# Editing a minibinder against pineapple cytochrome b-c1 complex subunit 6

Target, cytochrome b-c1 complex subunit 6 from Ananas comosus: MADEEVVDPKLYLEERCKPKCVKPLYEYRECVKRVENDDTGHKHCTGQYFDYWRCIDKCVAVKLFEKLK

Starting design, a 93-residue minibinder: SDEEIILILYQLFRSAVRRYFDVLEQNGGGGGGTENVDIPEIFKGAKEFLQNQIEIFEEEVKKTKNKKIRELLKKLIEYLEQKIEELEEEEEQ

Computed backbone of the complex, before any changes:
């Protein structure tokens, strides 16, 4: 306990993982632009949204497992 | 501490599971809501994600030498397996 974190550890790790997940984030943001330009209402970004969060969550989990003994 | 790390892992996966269920609840499970959501893709993605995480935790169970950590990891796996069963039940509706 020599080094206590001031912020939420989960949120801190999520921020640390964002640079590793820029590709799925970019794909999600590009999908959002396509849906905003689509008047049909049939397009969605569900896959891209969860692809991003799966990337983040996996990265955070790996970092946490590296800390386990 | 290792116990704090396991608690953060619980928080991480509870949040991830909640994210899937929140989308399902807002869209009534049938895609009849107002949002552009692919319900079958949510079920498939959620089950695959949870199954992959269970595999990772099972490897850690084999590696850990700490009995308490092993028991906590096994409980986390049971939680994830229960959530997979809940997703499959929702999918059948």
């Amino acid at each position: 306990m020599a080094d206590e974190e001031v912020v939420d550890p989960k949120l801190y790790l999520e921020e640390r993982c964002k640079p590793k997940c820029v590709k799925p984030l970019y794909e999600y943001r590009e999908c959002v632009k396509r849906v905003e330009n689509d008047d049909t209402g049939h397009k969605h970004c569900t896959g891209q949204y969860f692809d991003y969060w799966r990337c983040i969550d996996k990265c955070v989990a790996v970092k946490l497992f590296e800390k386990l003994k | 501490s290792d116990e704090e790390i396991i608690l953060i892992l619980y928080q991480l996966f509870r949040s991830a599971v909640r994210r899937y269920f929140d989308v399902l609840e807002q869209n009534g499970g049938g895609g009849g809501g107002t949002e552009n959501v692919d319900i079958p893709e949510i079920f498939k993605g959620a089950k695959e994600f949870l199954q992959n995480q269970i595999e990772i935790f099972e490897e850690e169970v084999k590696k850990t030498k700490n009995k308490k950590i092993r028991e906590l990891l096994k409980k986390l796996i049971e939680y994830l397996e229960q959530k997979i069963e809940e997703l499959e039940e929702e999918e059948e509706q």

The site ran along the target's helices, from T46 and the aromatic residues Y49, F50 and W53, past the charged R54 and D57, to a hydrophobic stretch formed by V60, A61, L64, F65 and L68. Target P9, K10 and the loop residue H44 flanked it. The starting design, which served as the first lead, covered this surface mainly with helices 1 and 2. All structures and effects on binding described here were computed predictions, plausible but unmeasured.

## 1. I5W, L12Y, I42Y and T64W

Binder I5 lay against target L64, K67 and L68, and L12 against target K10, D57, V60 and A61. Binder I42 met target T46, while T64 grazed target K69. The mutant was a far poorer predicted binder than the starting design and could not be placed reliably. Every edit added aromatic bulk, which may have crowded the interface.

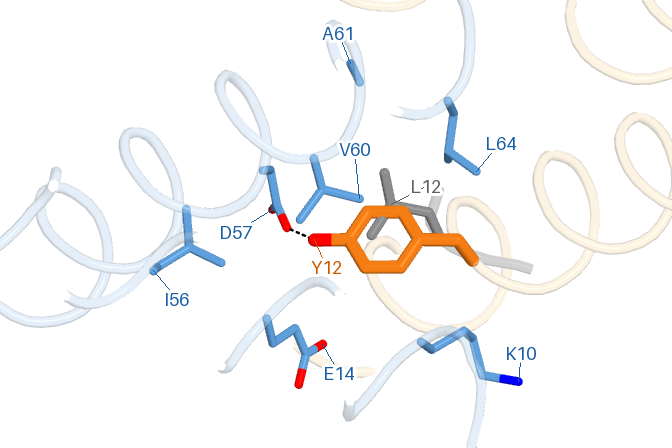
L12Y near target K10, D57, V60 and A61, with the old side chain gray, the new one orange and target residues blue. The close-ups each come from a single predicted structure, whose polar contacts are dashed; a bond that most other predictions lack is treated as absent in the text.

## 2. Q11W, A16R, Y20K and E60F

On binder helix 1, Q11 touched target K10, A16 skimmed target D57, and Y20 rested on target F50 while hydrogen bonding to R54. On helix 2, E60 met target F65. Predicted affinity was much lower, with no dependable binding mode. A lysine near target R54 may have been repelled, although its effect was not isolated.

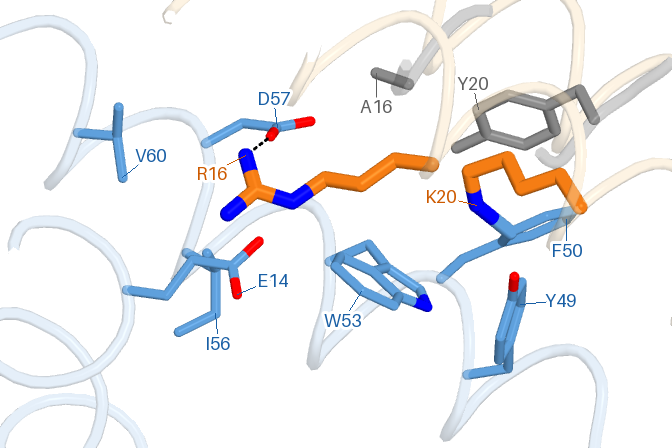
A16R and Y20K with target Y49, F50, W53 and D57.

## 3. E60V

Binder E60, which leaned on target F65, was changed alone. The edit was predicted to diminish binding and left the docking uncertain. Valine is short and a poor helix former, so it may have reached the ring less well or unsettled helix 2.

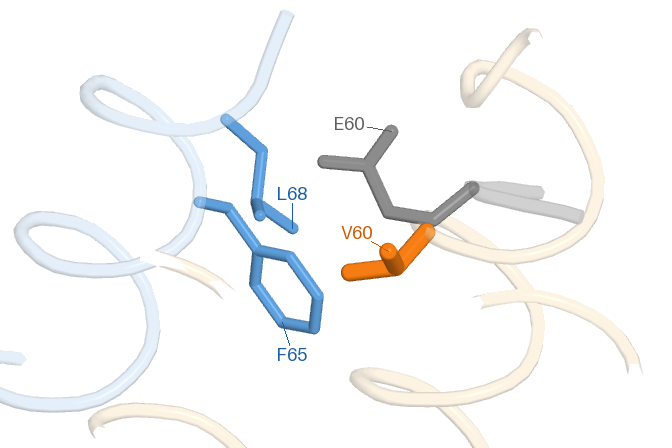
E60V overlaid on the earlier design's pose, beside target F65 and L68.

## 4. E4I, I5V, E48D and Q53V

Binder E4 brushed target M1, and I5 contacted target L64, K67 and L68. On helix 2, E48 had no consistent partner and Q53 grazed target A61. This mutant was predicted to bind more weakly than the current lead. Its placement was unreliable, so contacts could not explain the loss.

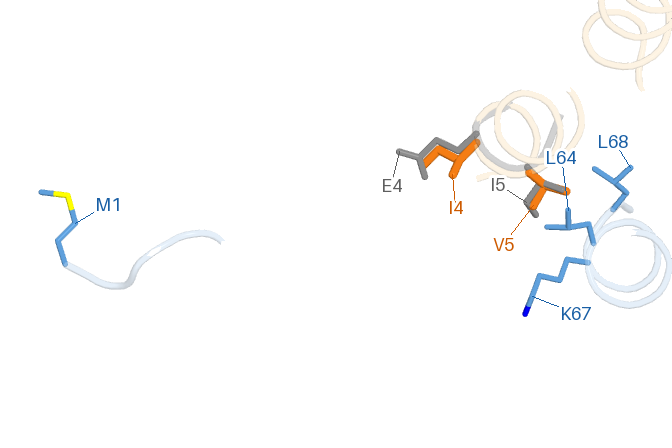
I5V and E4I with target M1, L64, K67 and L68.

## 5. Y20W

Binder Y20 lay on target F50 and hydrogen bonded to target R54. With tryptophan there, predicted affinity was lower, and no clear binding mode emerged. The larger ring probably fitted poorly beside target F50.

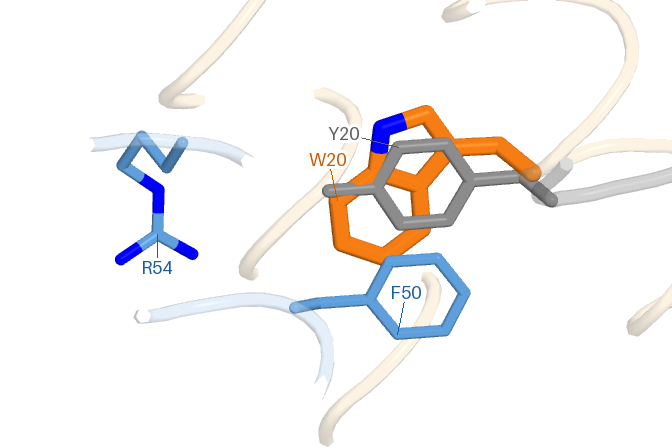
Y20W next to target F50 and R54.

## 6. I5L, I6P, F49L and F57T

Binder I5 and I6 both touched target L68, with I5 also reaching target L64 and K67. On helix 2, F49 met target R54 and D57, and F57 met target F65. The edits were predicted to diminish binding sharply, leaving no trustworthy complex. Proline lacks a backbone hydrogen bond donor and may have distorted helix 1, while removing both phenylalanines may have loosened the packing.

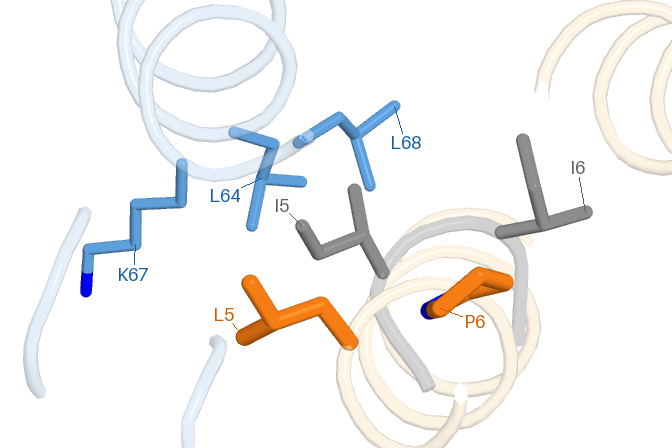
I5L and I6P with target L64, K67 and L68.

## 7. S15W, N36H, V37N and E60F

Binder S15 skimmed target K10, and E60 contacted target F65. In the binder's loop, N36 rested on target H44, and V37 brushed target H44 and T46. The result was a much poorer predicted binder with an unresolved position. The cause was unclear, though this was another unfavorable mutant that replaced E60.

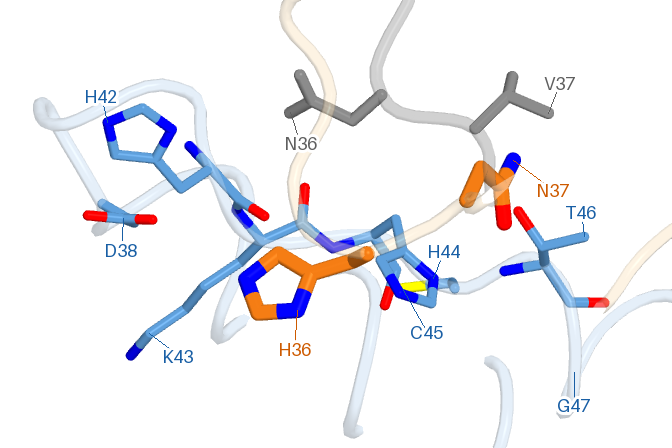
N36H and V37N overlaid on the earlier design's pose, near target H42, H44 and T46.

## 8. I8G, D38L, F49Q and T64Y

Binder I8 sat among target P9, K10 and L64, and F49 lay against target R54 and D57. The binder's loop residues D38 and T64 grazed target H44 and K69, respectively. Predicted affinity was far lower, and the mutant did not dock convincingly. Glycine may have left a cavity and weakened helix 1, perhaps compounded by loss of the F49 ring.

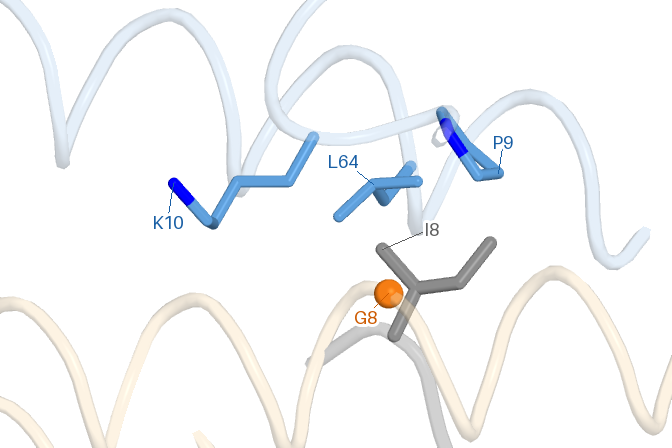
I8G with target P9, K10 and L64.

## 9. N27Y

Binder N27, on helix 1, had no lasting contact with the target. The edit was predicted to boost binding, and the mutant became the current lead. The tyrosine only brushed target T46, but binder N36 gained a backbone hydrogen bond to target H44, and binder V37 settled against the same histidine. The benefit may therefore have been indirect, through positioning of the binder's loop.

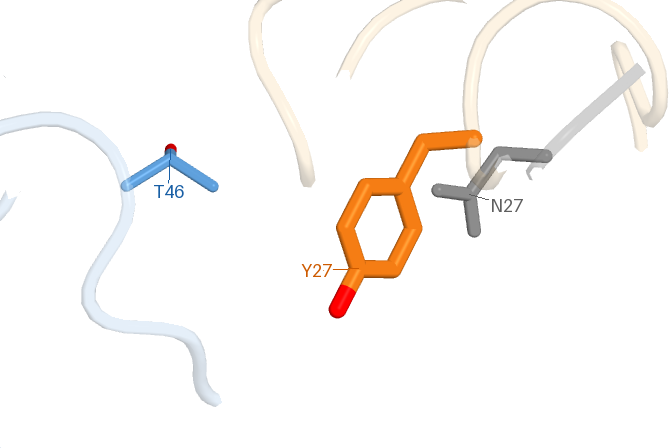
N27Y beside target T46.

## 10. Q11K, L12W, R19F and V23I

Binder Q11 touched target K10, L12 met target K10, D57, V60 and A61, and V23 met target F50. Binder R19 lay along target Y49 and W53 and formed a salt bridge with D57. The mutant was predicted to bind far more weakly than the current lead, with no settled orientation. Plausible causes included the lost salt bridge, excess bulk at position 12 and a new positive charge beside target K10.

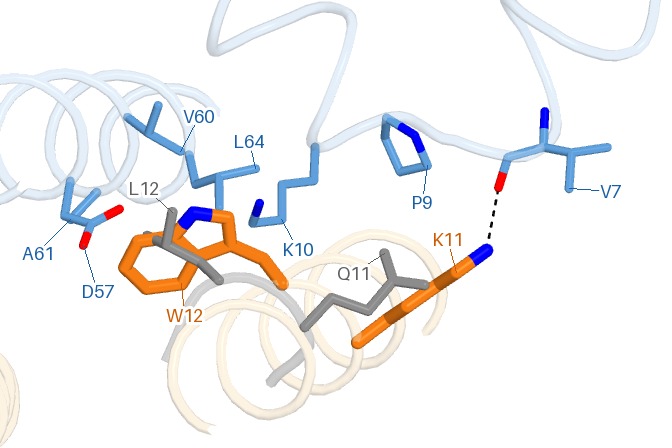
L12W and Q11K near target P9, K10, D57, V60 and A61.

## 11. I8V, L12M and Y20V

Binder I8 contacted target P9, K10 and L64, and L12 contacted target K10, D57, V60 and A61. Binder Y20 touched target F50 and hydrogen bonded to R54. Predicted affinity was higher, and all three edits were carried forward.

Binder V8 kept the same partners, M12 kept all but target D57, and V20 held target F50 without the hydrogen bond, which was evidently dispensable here. The binder shifted, bringing E4 onto target P9, V23 onto target T46 and R19 near the like-charged target K10. Binder D2 and I6 left target L68, and L9 left target A61. Smaller or more flexible side chains may have let helix 1 seat better.

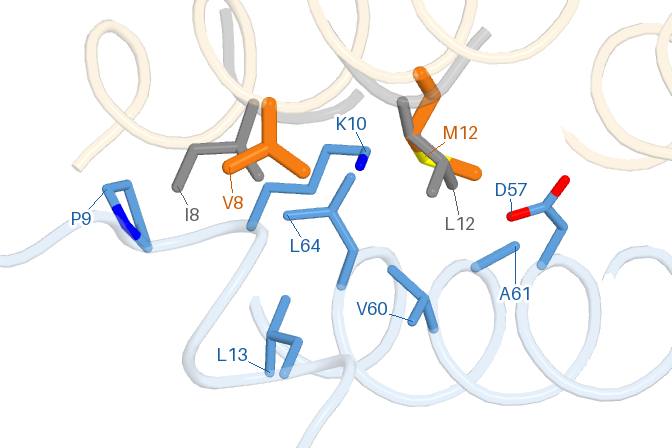
L12M and I8V with target P9, K10, V60, A61 and L64.

## 12. D38S, A46M, F49Y and E85K

On binder helix 2, A46 touched target F50, and F49 lay against target F50, W53 and R54. Neither D38 in the binder's loop nor E85 on helix 3 engaged the target consistently. This mutant was a better predicted binder and became the current lead.

Binder Y49 kept the ring's contacts and added a hydrogen bond to target D57, while M46 stayed on target F50. Binder S38 and K85 remained unengaged. The salt bridge from binder R19 to target D57 reappeared, and binder N36 formed a backbone-to-backbone hydrogen bond with target G41. The added hydroxyl and fuller coverage of target F50 were likely contributors, though neither was tested alone.

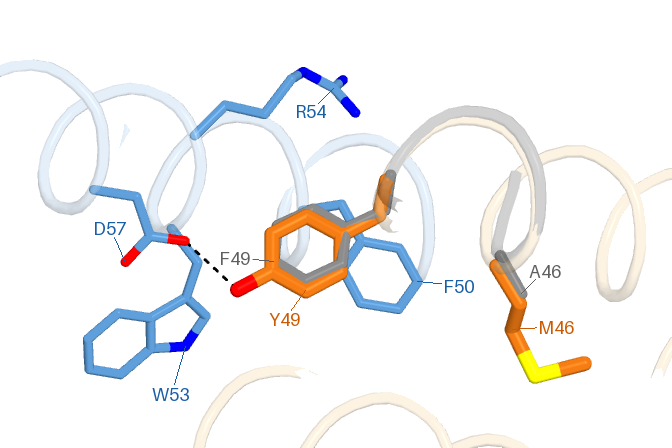
F49Y and A46M with target F50, W53, R54 and D57.

## 13. N36D, F43Y, Q53V and E60A

Binder N36 hydrogen bonded with the target's loop at T40, G41 and H42. On helix 2, F43 had no regular partner, Q53 touched target D57 and E60 touched target F65. The mutant was predicted to bind more weakly.

Binder D36 retained only the backbone hydrogen bond to target H42, and V53 scarcely reached target D57. Binder A60 still met target F65, and Y43 stayed unengaged. Elsewhere some contacts formed, such as binder V8 with target L13, but L9, M12 and Y49 lost target F65, A61 and R54, respectively. A looser hold on the loop, together with these losses, may have outweighed the gains.

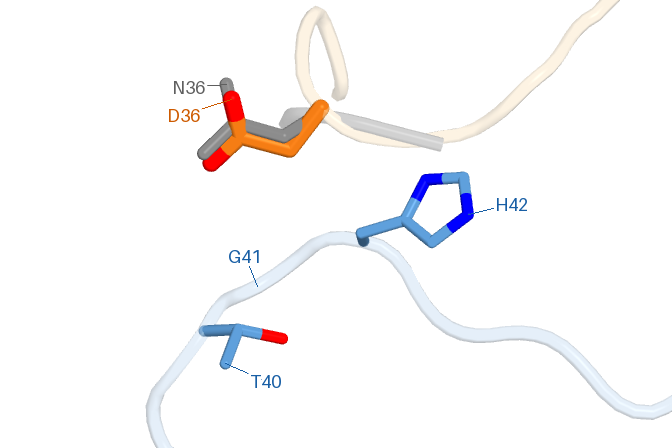
N36D beside target T40, G41 and H42.

## 14. I5V

Binder I5, lying against target L64, K67 and L68, was shortened by one carbon. Predicted affinity was essentially unchanged, and the current lead was retained. Valine lost target K67 but kept both leucines, suggesting that those hydrophobic contacts sufficed.

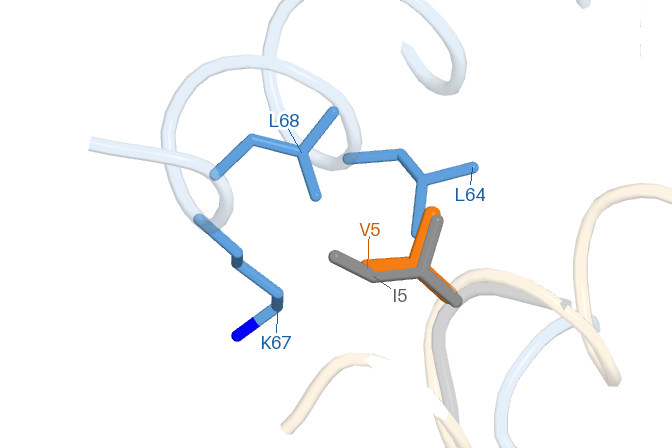
I5V with target L64, K67 and L68.

## 15. E4V, I5V, E41T and G45N

Binder E4 rested on target P9, and I5 on target L64, K67 and L68. On helix 2, E41 hydrogen bonded to target H44 and G45 grazed target F50. Together the edits were predicted to boost binding, and all were kept.

Binder V4 offered target P9 a nonpolar partner, and V5 held both leucines. Binder T41 only skimmed target H44, but N45 hydrogen bonded to target T46 and lay against F50, while binder V37 gained target H42. Since I5V alone had been neutral, the gain probably came from among the other edits.

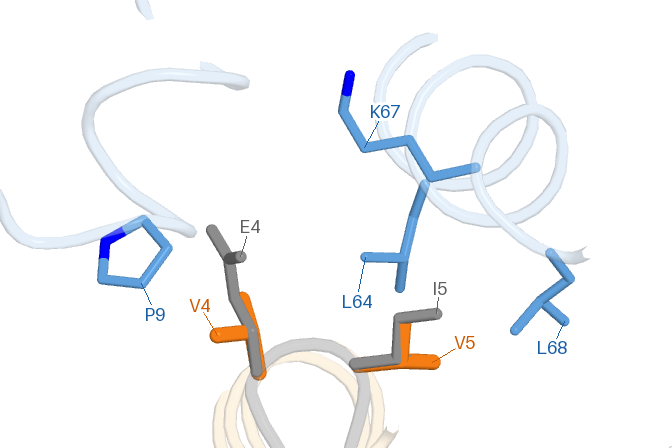
I5V and E4V with target P9, L64, K67 and L68.

## 16. Q53H

Binder Q53 made only glancing contact with target D57. The mutant was predicted to bind about as tightly as the current lead and was not adopted. Histidine touched and hydrogen bonded to target D57, and binder L73 reached target F65. These gains may have been offset as binder N36 lost its hydrogen bond to target T40 and binder I56 left target D57.

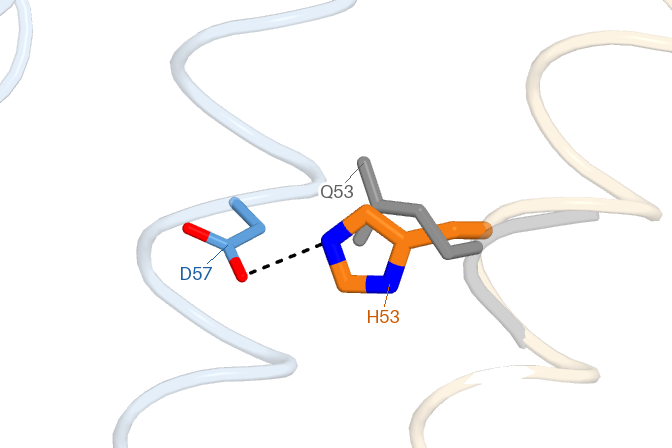
Q53H next to target D57.

## 17. R19D, T41W and K65E

Binder R19, though close to target K10, formed salt bridges with target E14 and D57 and lay along target Y49 and W53. Binder T41 brushed target H44, and the loop residue K65 had no stable target contact. Predicted affinity was much lower, and the complex was poorly defined. Aspartate at position 19 probably faced repulsion from both acidic residues, although the other edits may have contributed.

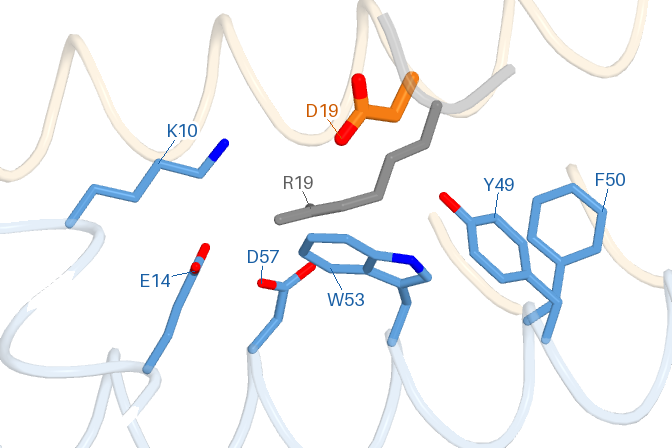
R19D among target K10, E14, Y49, W53 and D57.

## 18. V5I, M12E and R19F

Binder V5 touched target L64 and L68, and M12 covered target V60 and A61. Binder R19 bridged target E14 and D57 while resting on Y49 and W53. This mutant was a far poorer predicted binder and lacked a reliable placement. Isoleucine had already been tolerated at position 5, so the likelier causes were a charge on the hydrophobic patch and the loss of the arginine's salt bridges.

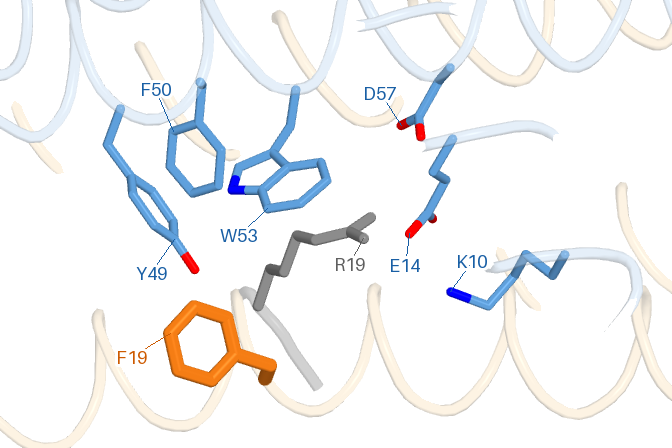
R19F overlaid on the earlier design's pose, near target E14, Y49, W53 and D57.

## The final design and what the target wants

Mutant 15 was the best design overall: SDEVVILVLYQMFRSAVRRVFDVLEQYGGGGGGTENVSIPTIFKNMKEYLQNQIEIFEEEVKKTKNKKIRELLKKLIEYLEQKIKELEEEEEQ

It carried E4V, I5V, I8V, L12M, Y20V, N27Y, D38S, E41T, G45N, A46M, F49Y and E85K. It was predicted to bind far more tightly than the starting design, with a confidently modelled interface.

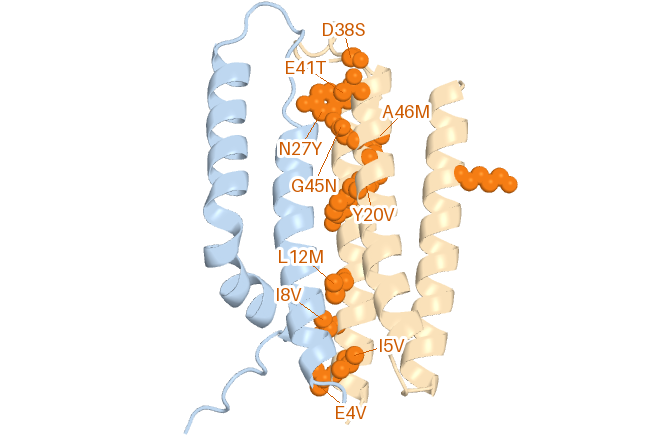
The final complex, with the target pale blue, the binder pale orange and side chains that differ from the start as orange spheres.

On binder helix 1, the predictions favored modest hydrophobic side chains: V4, V5, V8, L9 and M12 against target P9, V60, A61, L64, F65 and L68, and V20 and V23 against target F50. At position 19 they favored arginine, which could lie along aromatic rings and still reach target E14 and D57.

On helix 2, they favored M46 over target F50, along with side chains that combined packing with a hydrogen bond, namely N45 to target T46 and Y49 to target D57. At the edges, binder Y27, N36 and V37 engaged the target from T40 to T46, and no mutant that replaced E60, beside target F65, improved on its lead.

The predictions disfavored tryptophan at binder position 20 and valine at 60. Combined edits also argued, less conclusively, against aromatic or acidic residues at 12, removal of R19, and proline or glycine within helix 1. A new hydrogen bond did not by itself ensure higher predicted affinity when existing contacts were lost along the way.